A glutamate with small alanines for neighbours was the most distinctive residue of this site, a helical surface on the co-chaperone protein HscB homolog from Betaproteobacteria. The binder was a nanobody, and a script chose its substitutions, applying each set to the best design so far, the incumbent. All structures and binding effects here were predicted by a model, and none was measured in an experiment.

Target sequence: MEQEFVMQTMTHTNYFELFGLAPSYRIDMTLLENTFCRLQGELHPDRHASHSENERRMALQMSADVNDAYRTLRHPVSRAQCLIRLAGYAEAENSATVSPAFLTAQMEWREAIEEASAMQDIKVLEVLARRLRHKLTTQENELAAMLDEQGDFQAAALRMNELRFYEKLRNDIDDVIENMESTTSHGRV

Starting nanobody: QVQLVETGGGLVQTGGSLRLSCKASGRTSSAYYMGWFRQAPGKERDFVAKIYRTIGVATYADSVKGRFTISRDNASNMVYLLMNNLKPEDTAVYYCAALNKLLSGARLPEDYNYWGQGTQVTVSS

Predicted complex (target, then binder):
Amino acid sequence: MEQEFVMQTMTHTNYFELFGLAPSYRIDMTLLENTFCRLQGELHPDRHASHSENERRMALQMSADVNDAYRTLRHPVSRAQCLIRLAGYAEAENSATVSPAFLTAQMEWREAIEEASAMQDIKVLEVLARRLRHKLTTQENELAAMLDEQGDFQAAALRMNELRFYEKLRNDIDDVIENMESTTSHGRV
Amino acid sequence: QVQLVETGGGLVQTGGSLRLSCKASGRTSSAYYMGWFRQAPGKERDFVAKIYRTIGVATYADSVKGRFTISRDNASNMVYLLMNNLKPEDTAVYYCAALNKLLSGARLPEDYNYWGQGTQVTVSS
Repeated sequence: MEQEFVMQTMTHTNYFELFGLAPSYRIDMTLLENTFCRLQGELHPDRHASHSENERRMALQMSADVNDAYRTLRHPVSRAQCLIRLAGYAEAENSATVSPAFLTAQMEWREAIEEASAMQDIKVLEVLARRLRHKLTTQENELAAMLDEQGDFQAAALRMNELRFYEKLRNDIDDVIENMESTTSHGRV
Repeated sequence: QVQLVETGGGLVQTGGSLRLSCKASGRTSSAYYMGWFRQAPGKERDFVAKIYRTIGVATYADSVKGRFTISRDNASNMVYLLMNNLKPEDTAVYYCAALNKLLSGARLPEDYNYWGQGTQVTVSS
């Protein structure tokens, strides 16, 4: 009862408490993972096979809520978004204050990746990937400081939107490189 | 009138190094792309390197990869081309160029709006 009550109460307000974590950008990922596995084991349908239909339905709903919370907290951008919303700054996420310099950078990144891909220049793509990895690390450290140290949720919302863009670029570069390496290996064989 | 000024050309031995400089002023100081092209005697003007202003990423012609490095200093509005391990076939007039809009590729001379007067690089055997 106490655990079921807590889950029902916490599923729409504070995902961190569900996993025994303080609200923070930097969290113990091992504790998150271990707690997730334990909760899913406790909510597994086999543990509730002899229960009423209502009890089995509640266990399935709570398992889905635990999955949603886990997916939210394991990813940096969605974790940051959760923190910003918990602090009451959800409207800052829709800010139109993106600088002209950032917009220009977005266009330059996309063009550089597209050109390197079109030329099948894997060395340039690897340089882009390394530069982007450094940029992501810097952006995440600044976001963590804004959320965990400064409490600057307005600035954090803007930085989170920039981080989202750089994560998409990382995925795009990785996909391009993987396709080029697969095609080259396949063509040789 | 002329908003791009190249310096640093000269005569160098095979295997030597030179650094070209390009001072951008006026409209070219805020250009999205800065680049270098070269024109060997009797040849067309060929792409050498370009650099994005904001992200600072560089791309190169295949013939110069690993030997040449383009860089920029936005505070001084300077663009540089460090040329190492020079070969006789690198002998050409080198031109600084600027493009003040974003354009796919930006590797052709006709893509660029602004040009310097050029600086001669001669690599002896």

Numbering ran sequentially along each chain, with no antibody scheme, which made that glutamate Glu108. At the start, the nanobody's CDR2 gathered around it with Tyr52, Thr54 and Ile55, and reached the target's Leu128 and Arg131. CDR1 rested on target Thr104, while CDR3 met target Met107 and Glu111. Binder Lys50 and Arg107 formed salt bridges with target Glu115, as did framework Lys65 with target Asp121.

The first design carried Leu102Tyr, in CDR3, where the leucine had rested against target Met107. By the model, it was about as likely to bind as the start, which remained the incumbent. The tyrosine kept that contact, leaned on target Glu108, and hydrogen bonded to both Glu108 and the backbone of Thr104. Perhaps those bonds only repaid the cost of taking polar groups out of water.

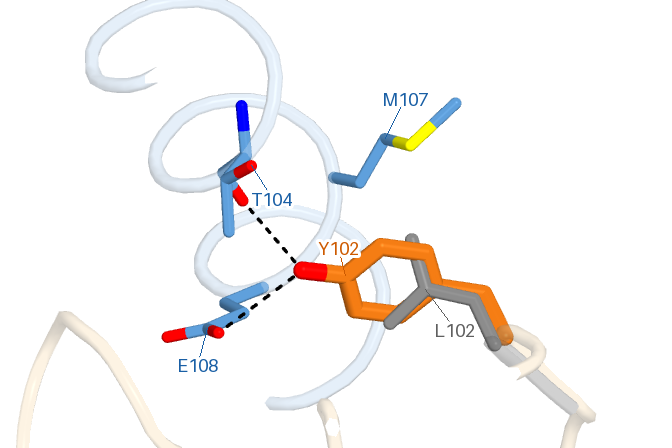
Leu102Tyr beside target Thr104, Met107 and Glu108, with the old side chain in gray, the new one in orange and target residues in blue. The close-ups each come from a single predicted structure, whose polar contacts are dashed; only those that persist from model to model count as bonds in the text.

Arg53Ser/Thr54Gly changed neighbours in CDR2. Arg53 had only grazed target Glu108, whereas Thr54 had hydrogen bonded to it through both backbone and side chain and touched target Ala105. The model judged this design less likely to bind and could not place it reliably. Losing the threonine hydroxyl and loosening the loop were plausible causes, though neither substitution was tested alone.

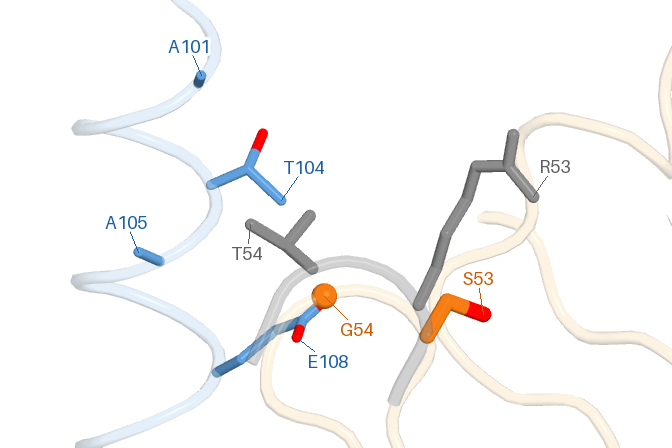
Arg53Ser/Thr54Gly with target Ala101, Thr104, Ala105 and Glu108.

Next came Ile55Tyr/Gly105Val. Ile55 had nestled among target Ala105, Glu108 and Trp109, its backbone bonded to Glu108 and Arg131, while the backbone of CDR3's Gly105 had bonded to target Glu111. Predicted binding became far less likely, and no trustworthy complex emerged. Both substitutions added bulk where the binder's main chain approached the target, so either might have crowded the interface.

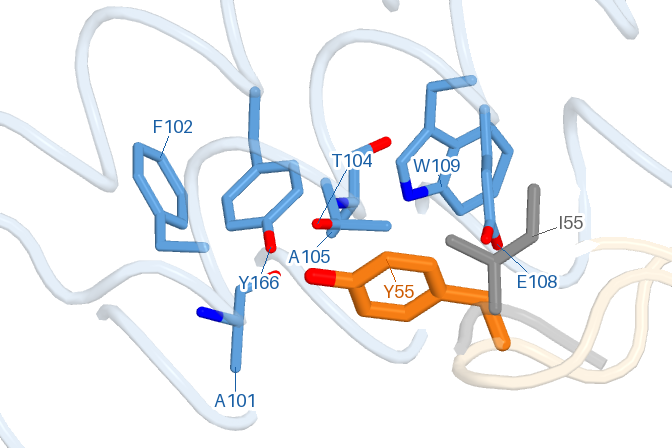
Ile55Tyr laid onto the incumbent's pose, near target Ala105, Glu108 and Trp109.

In Tyr52Arg/Thr59His, both in CDR2, the tyrosine had lain across target Glu108, Glu111 and Ala112, hydrogen bonding to the alanine's backbone, and Thr59 had brushed target Glu115. This design was far less likely to bind, by the model, and its placement was uncertain. Arginine might seem a natural partner for glutamates, but nearby opposite charge was evidently not enough in this pairing.

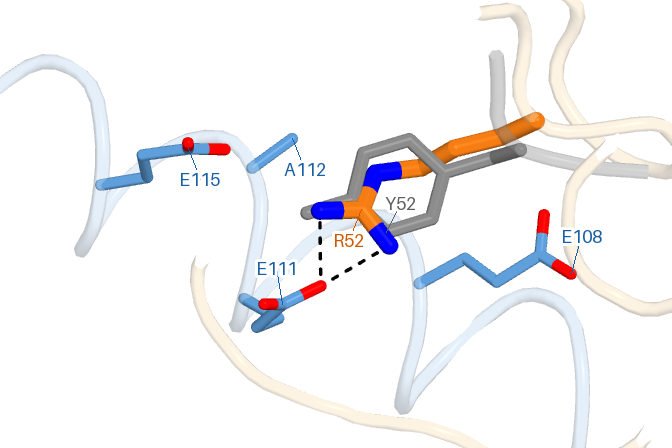
Tyr52Arg among target Glu108, Glu111, Ala112 and Glu115.

Thr54Gly/Ile55Thr replaced the residues that had covered target Ala105 and hydrogen bonded to target Glu108. The modelled chance of binding fell. With no dependable structure to inspect, the explanation stayed an inference: glycine removed a side chain, and threonine put a smaller, more polar group where isoleucine had met target Trp109.

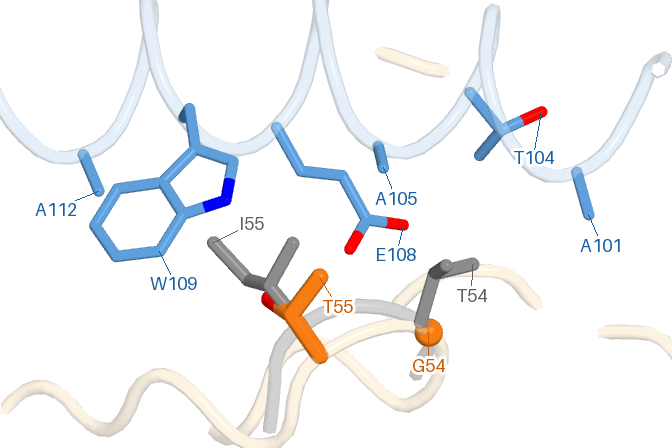
Thr54Gly/Ile55Thr overlaid on the incumbent's pose, with target Ala105, Glu108 and Trp109.

Val57Pro/Arg107Tyr altered a CDR2 valine that had touched target Leu128 and the CDR3 arginine paired with target Glu115. The model rated binding far less likely and settled on no clear arrangement. Proline could have distorted the loop, and tyrosine could not supply a salt bridge, but their effects could not be separated.

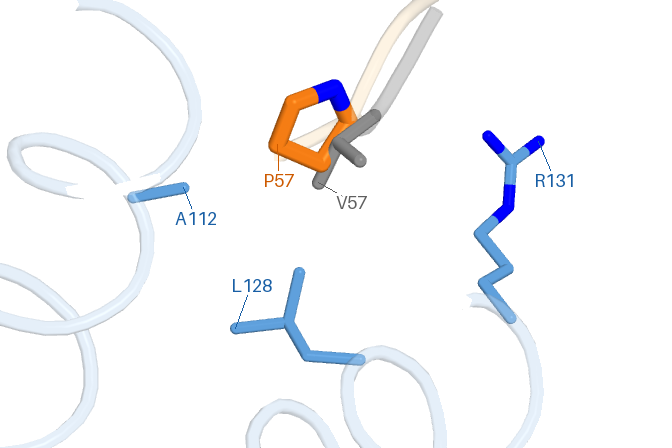
Val57Pro placed on the incumbent's pose, near target Ala112, Leu128 and Arg131.

Val57Glu changed only that valine beside target Leu128. It too left the nanobody far less likely to bind in the model, with no reliable geometry. Although target Arg131 offered a positive charge nearby, pressing a carboxylate against leucine probably cost more than any ion pair could return.

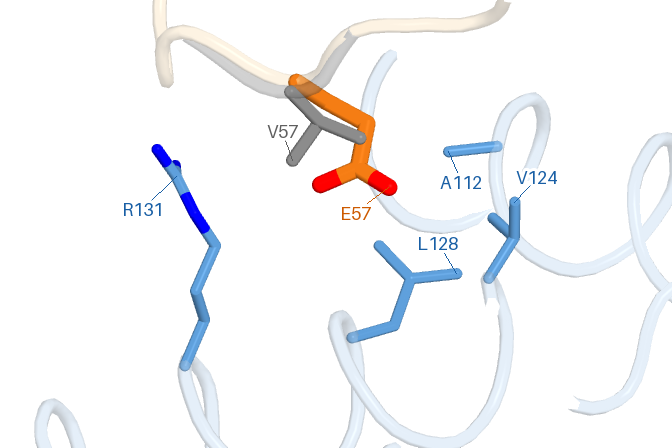
Val57Glu laid onto the incumbent's pose, with target Val124, Leu128 and Arg131.

Ile55Tyr was then tried alone, at the position tucked against target Ala105, Glu108 and Trp109. Binding was predicted to be far less likely, and the complex could not be placed with confidence. This substitution was therefore enough for a large loss without Gly105Val, presumably because a long, rigid ring did not fit the space that isoleucine filled.

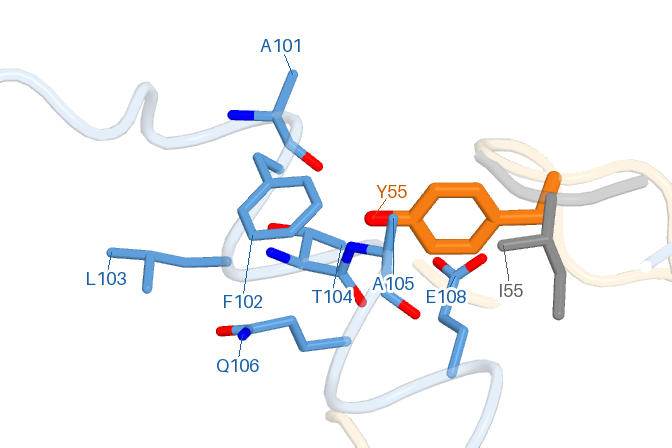
Ile55Tyr superimposed on the incumbent's pose, near target Thr104, Ala105 and Glu108.

Tyr52Trp/Leu103Phe enlarged both the ring over target Glu108, Glu111 and Ala112 and a CDR3 leucine that had scarcely reached target Glu111. By the model, the pair was less likely to bind. No convincing structure resulted, so crowding against the helix was only a possible reason.

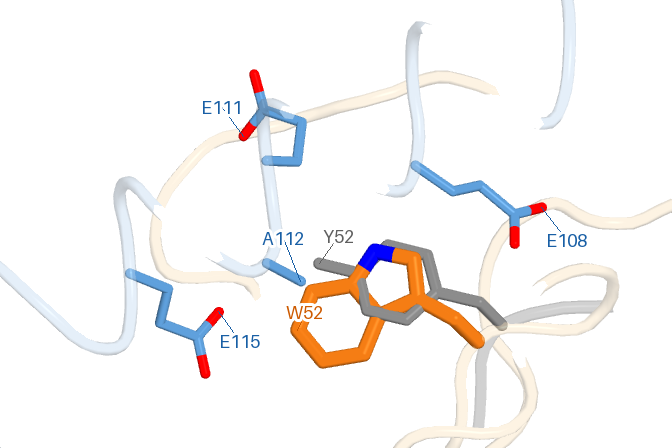
Tyr52Trp beside target Glu108, Glu111, Ala112 and Glu115.

Tyr52Leu/Val57Phe exchanged the same tyrosine, with its bond to the backbone of target Ala112, along with the valine on target Leu128. The model found this design more likely to bind, and it became the incumbent. Leu52 rested on target Glu108 without the old hydrogen bond, while Phe57 spread across target Val124, Leu128 and Arg131. The ring probably covered that largely nonpolar patch better than valine had, and a smaller residue at 52 may have made room for it. Neither substitution could be credited alone.

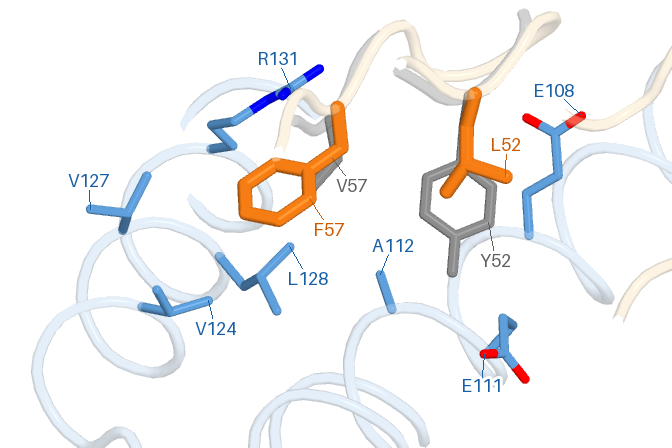
Tyr52Leu/Val57Phe with target Glu108, Ala112, Val124, Leu128 and Arg131.

On that background came Thr54Met/Gly105Glu. Thr54 had still touched target Ala105 and bonded to Glu108, while binder Gly105 had lain just within reach of target Glu111 and Glu115. The predicted likelihood of binding dropped sharply, leaving no credible pose. Methionine lacked the hydroxyl, and the new glutamate brought negative charge toward an acidic surface, so either could have been responsible.

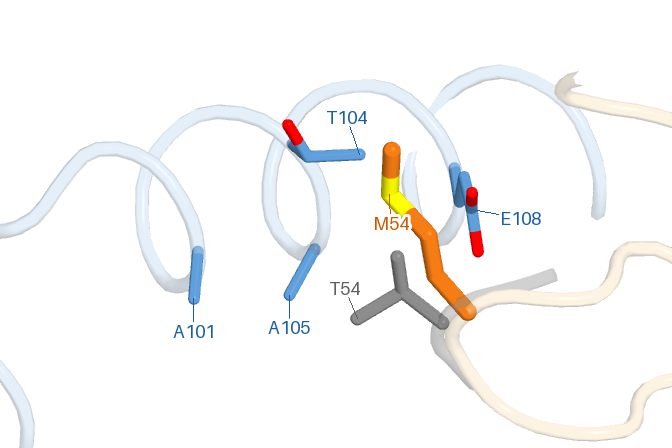
Thr54Met laid onto the incumbent's pose, near target Thr104, Ala105 and Glu108.

Leu103Gly removed the CDR3 side chain that had made only glancing contact with target Glu111. This design was more likely to bind, by the model, and took over as incumbent with Tyr52Leu/Val57Phe retained. The backbone of Gly103 now hydrogen bonded to Glu111. Binder Tyr33 and Leu52 also closed against that glutamate, and binder Tyr32 against target Glu108. Glycine's small size and freedom of backbone angle probably let the loops settle nearer the helix.

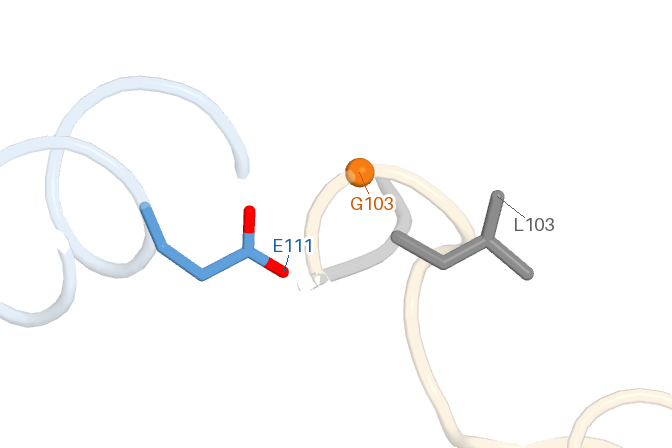
Leu103Gly beside target Glu111.

Leu102Ile moved the branch point of a side chain that by then lay against target Met107 and Glu111. Binding became less likely in the model. Ile102 kept those partners and added target Glu108, but binder Tyr32 lost Glu108 and binder Leu52 lost target Glu111 and Ala112. Branching next to the backbone may have nudged the neighbouring loops away, a cost that the earlier tyrosine, branched farther out, need not have paid.

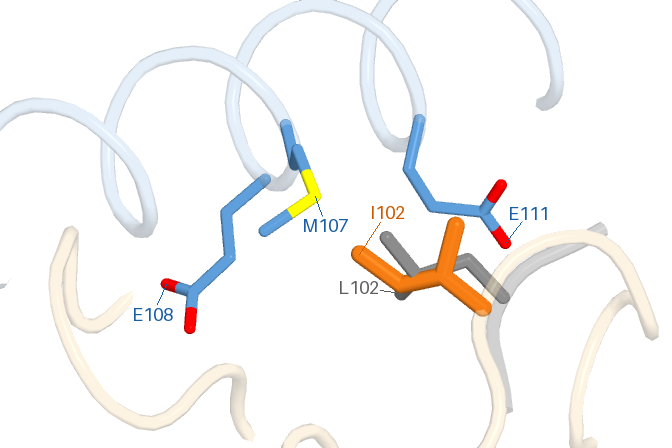
Leu102Ile with target Met107, Glu108 and Glu111.

Leu52Ile made the same exchange in CDR2, where leucine had spanned target Glu108, Glu111 and Ala112. The model considered it far less likely to bind. Ile52 reached only Glu108, binder Tyr32 came off that residue, and binder Thr54 came off target Thr104. Since the isomers were alike in size and hydrophobicity, shape was the probable cause.

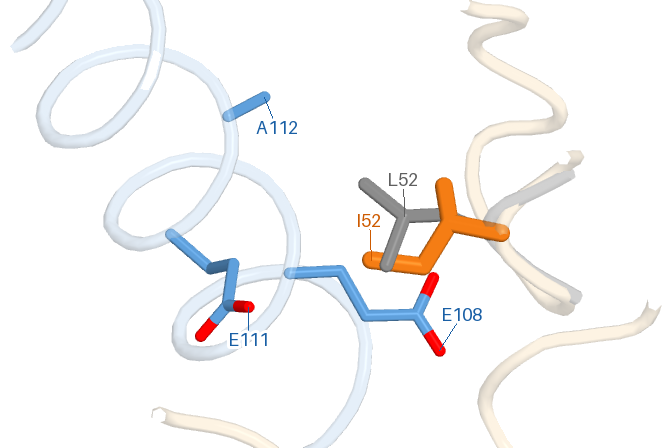
Leu52Ile against target Glu108, Glu111 and Ala112.

Leu52Ser put a small polar group in place of the leucine on those same target residues. It was less likely to bind than the incumbent, by the model. Serine touched and hydrogen bonded to target Glu108, while binder Phe57 gained target Val127 and binder Arg107 gained target Glu115. However, binder Tyr32 lost target Met107 and Glu108, and binder Tyr33 lost target Glu111. Serine may have been easier to accommodate than isoleucine while still failing to support the surrounding packing.

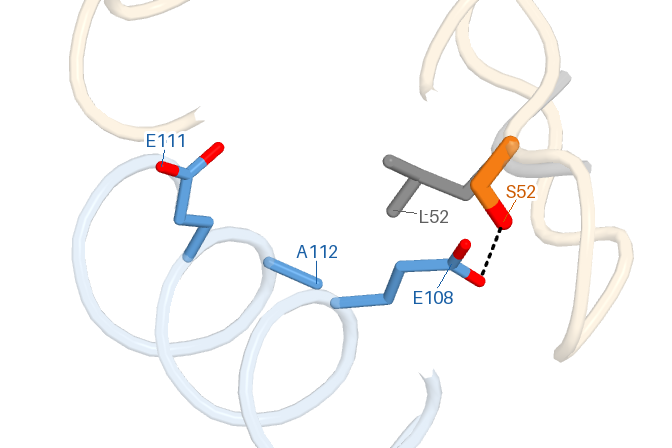
Leu52Ser against target Glu108, Glu111 and Ala112.

Ile55Val/Leu102Met shortened the residue among target Ala105, Glu108 and Trp109 and unbranched the one on target Met107 and Glu111. The computed prospect of binding fell steeply, and the model offered no reliable complex. Valine might have left a gap, or flexible methionine might have packed less well, but the pair did not reveal which.

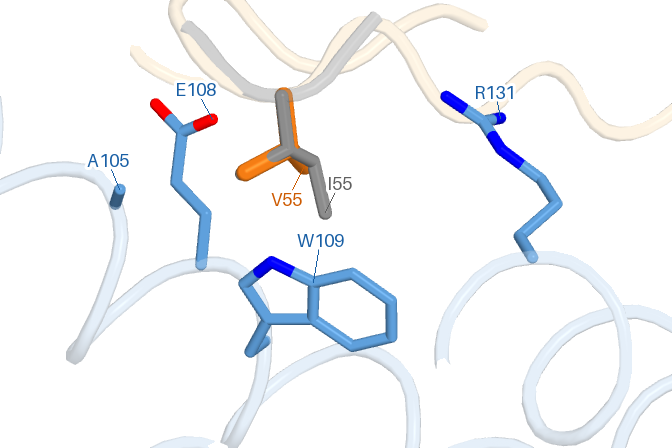
Ile55Val near target Ala105, Glu108, Trp109 and Arg131.

Tyr33Phe/Arg53Pro changed a CDR1 tyrosine that had touched and hydrogen bonded to target Glu111, plus the arginine at the edge of target Glu108. According to the model, this design was less likely to bind. Phe33 stayed against Glu111 without the bond, and Pro53 pressed on Glu108. Binder Phe57 gained target Val127 and the backbone of binder Gly105 bonded to Glu111, but binder Leu52 lost target Glu111 and Ala112, and binder Thr54 lost target Thr104. The missing hydroxyl, a stiffened CDR2, or both could have outweighed the gains.

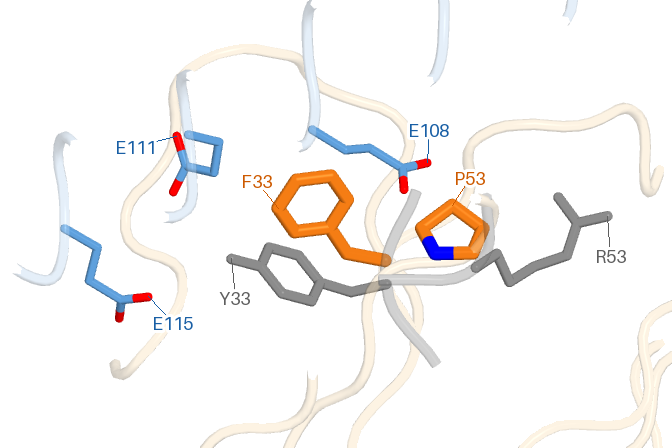
Tyr33Phe/Arg53Pro with target Glu108, Glu111 and Glu115.

The best design overall was Tyr52Leu/Val57Phe/Leu103Gly. By the model, it was far more likely to bind than the start, although confidence in its interface was only moderate.

Final nanobody: QVQLVETGGGLVQTGGSLRLSCKASGRTSSAYYMGWFRQAPGKERDFVAKILRTIGFATYADSVKGRFTISRDNASNMVYLLMNNLKPEDTAVYYCAALNKLGSGARLPEDYNYWGQGTQVTVSS

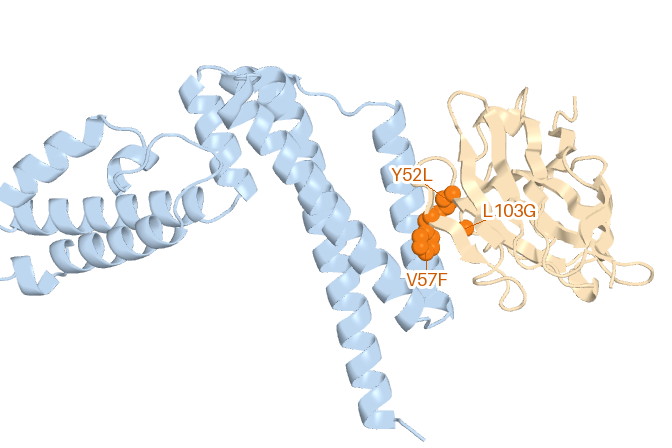
The whole final complex, with the target in pale blue, the binder in pale orange and the side chains changed from the start as orange spheres.

The predictions favored a closely fitted CDR2 around target Glu108. That meant a threonine at binder position 54 to hydrogen bond to it, isoleucine at 55 against target Ala105 and Trp109, and backbone bonds from positions 55 and 56 to target Arg131. Leucine at 52 worked together with phenylalanine at 57, which covered target Val124 and Leu128. Target Glu111 was best met by the hydroxyl of binder Tyr33 and the backbone of a glycine at 103, while binder Tyr32 and Leu102 covered target Met107 and binder Lys50 paired with target Glu115.

The single substitutions to avoid, by the model, were tyrosine at 55, glutamate at 57, isoleucine or serine at 52, and isoleucine at 102. Every design that replaced Thr54 also lost ground, though always alongside another change. Throughout, the predictions favored side chains that let neighbouring loops stay seated on the helix over those that added a contact at their neighbours' expense.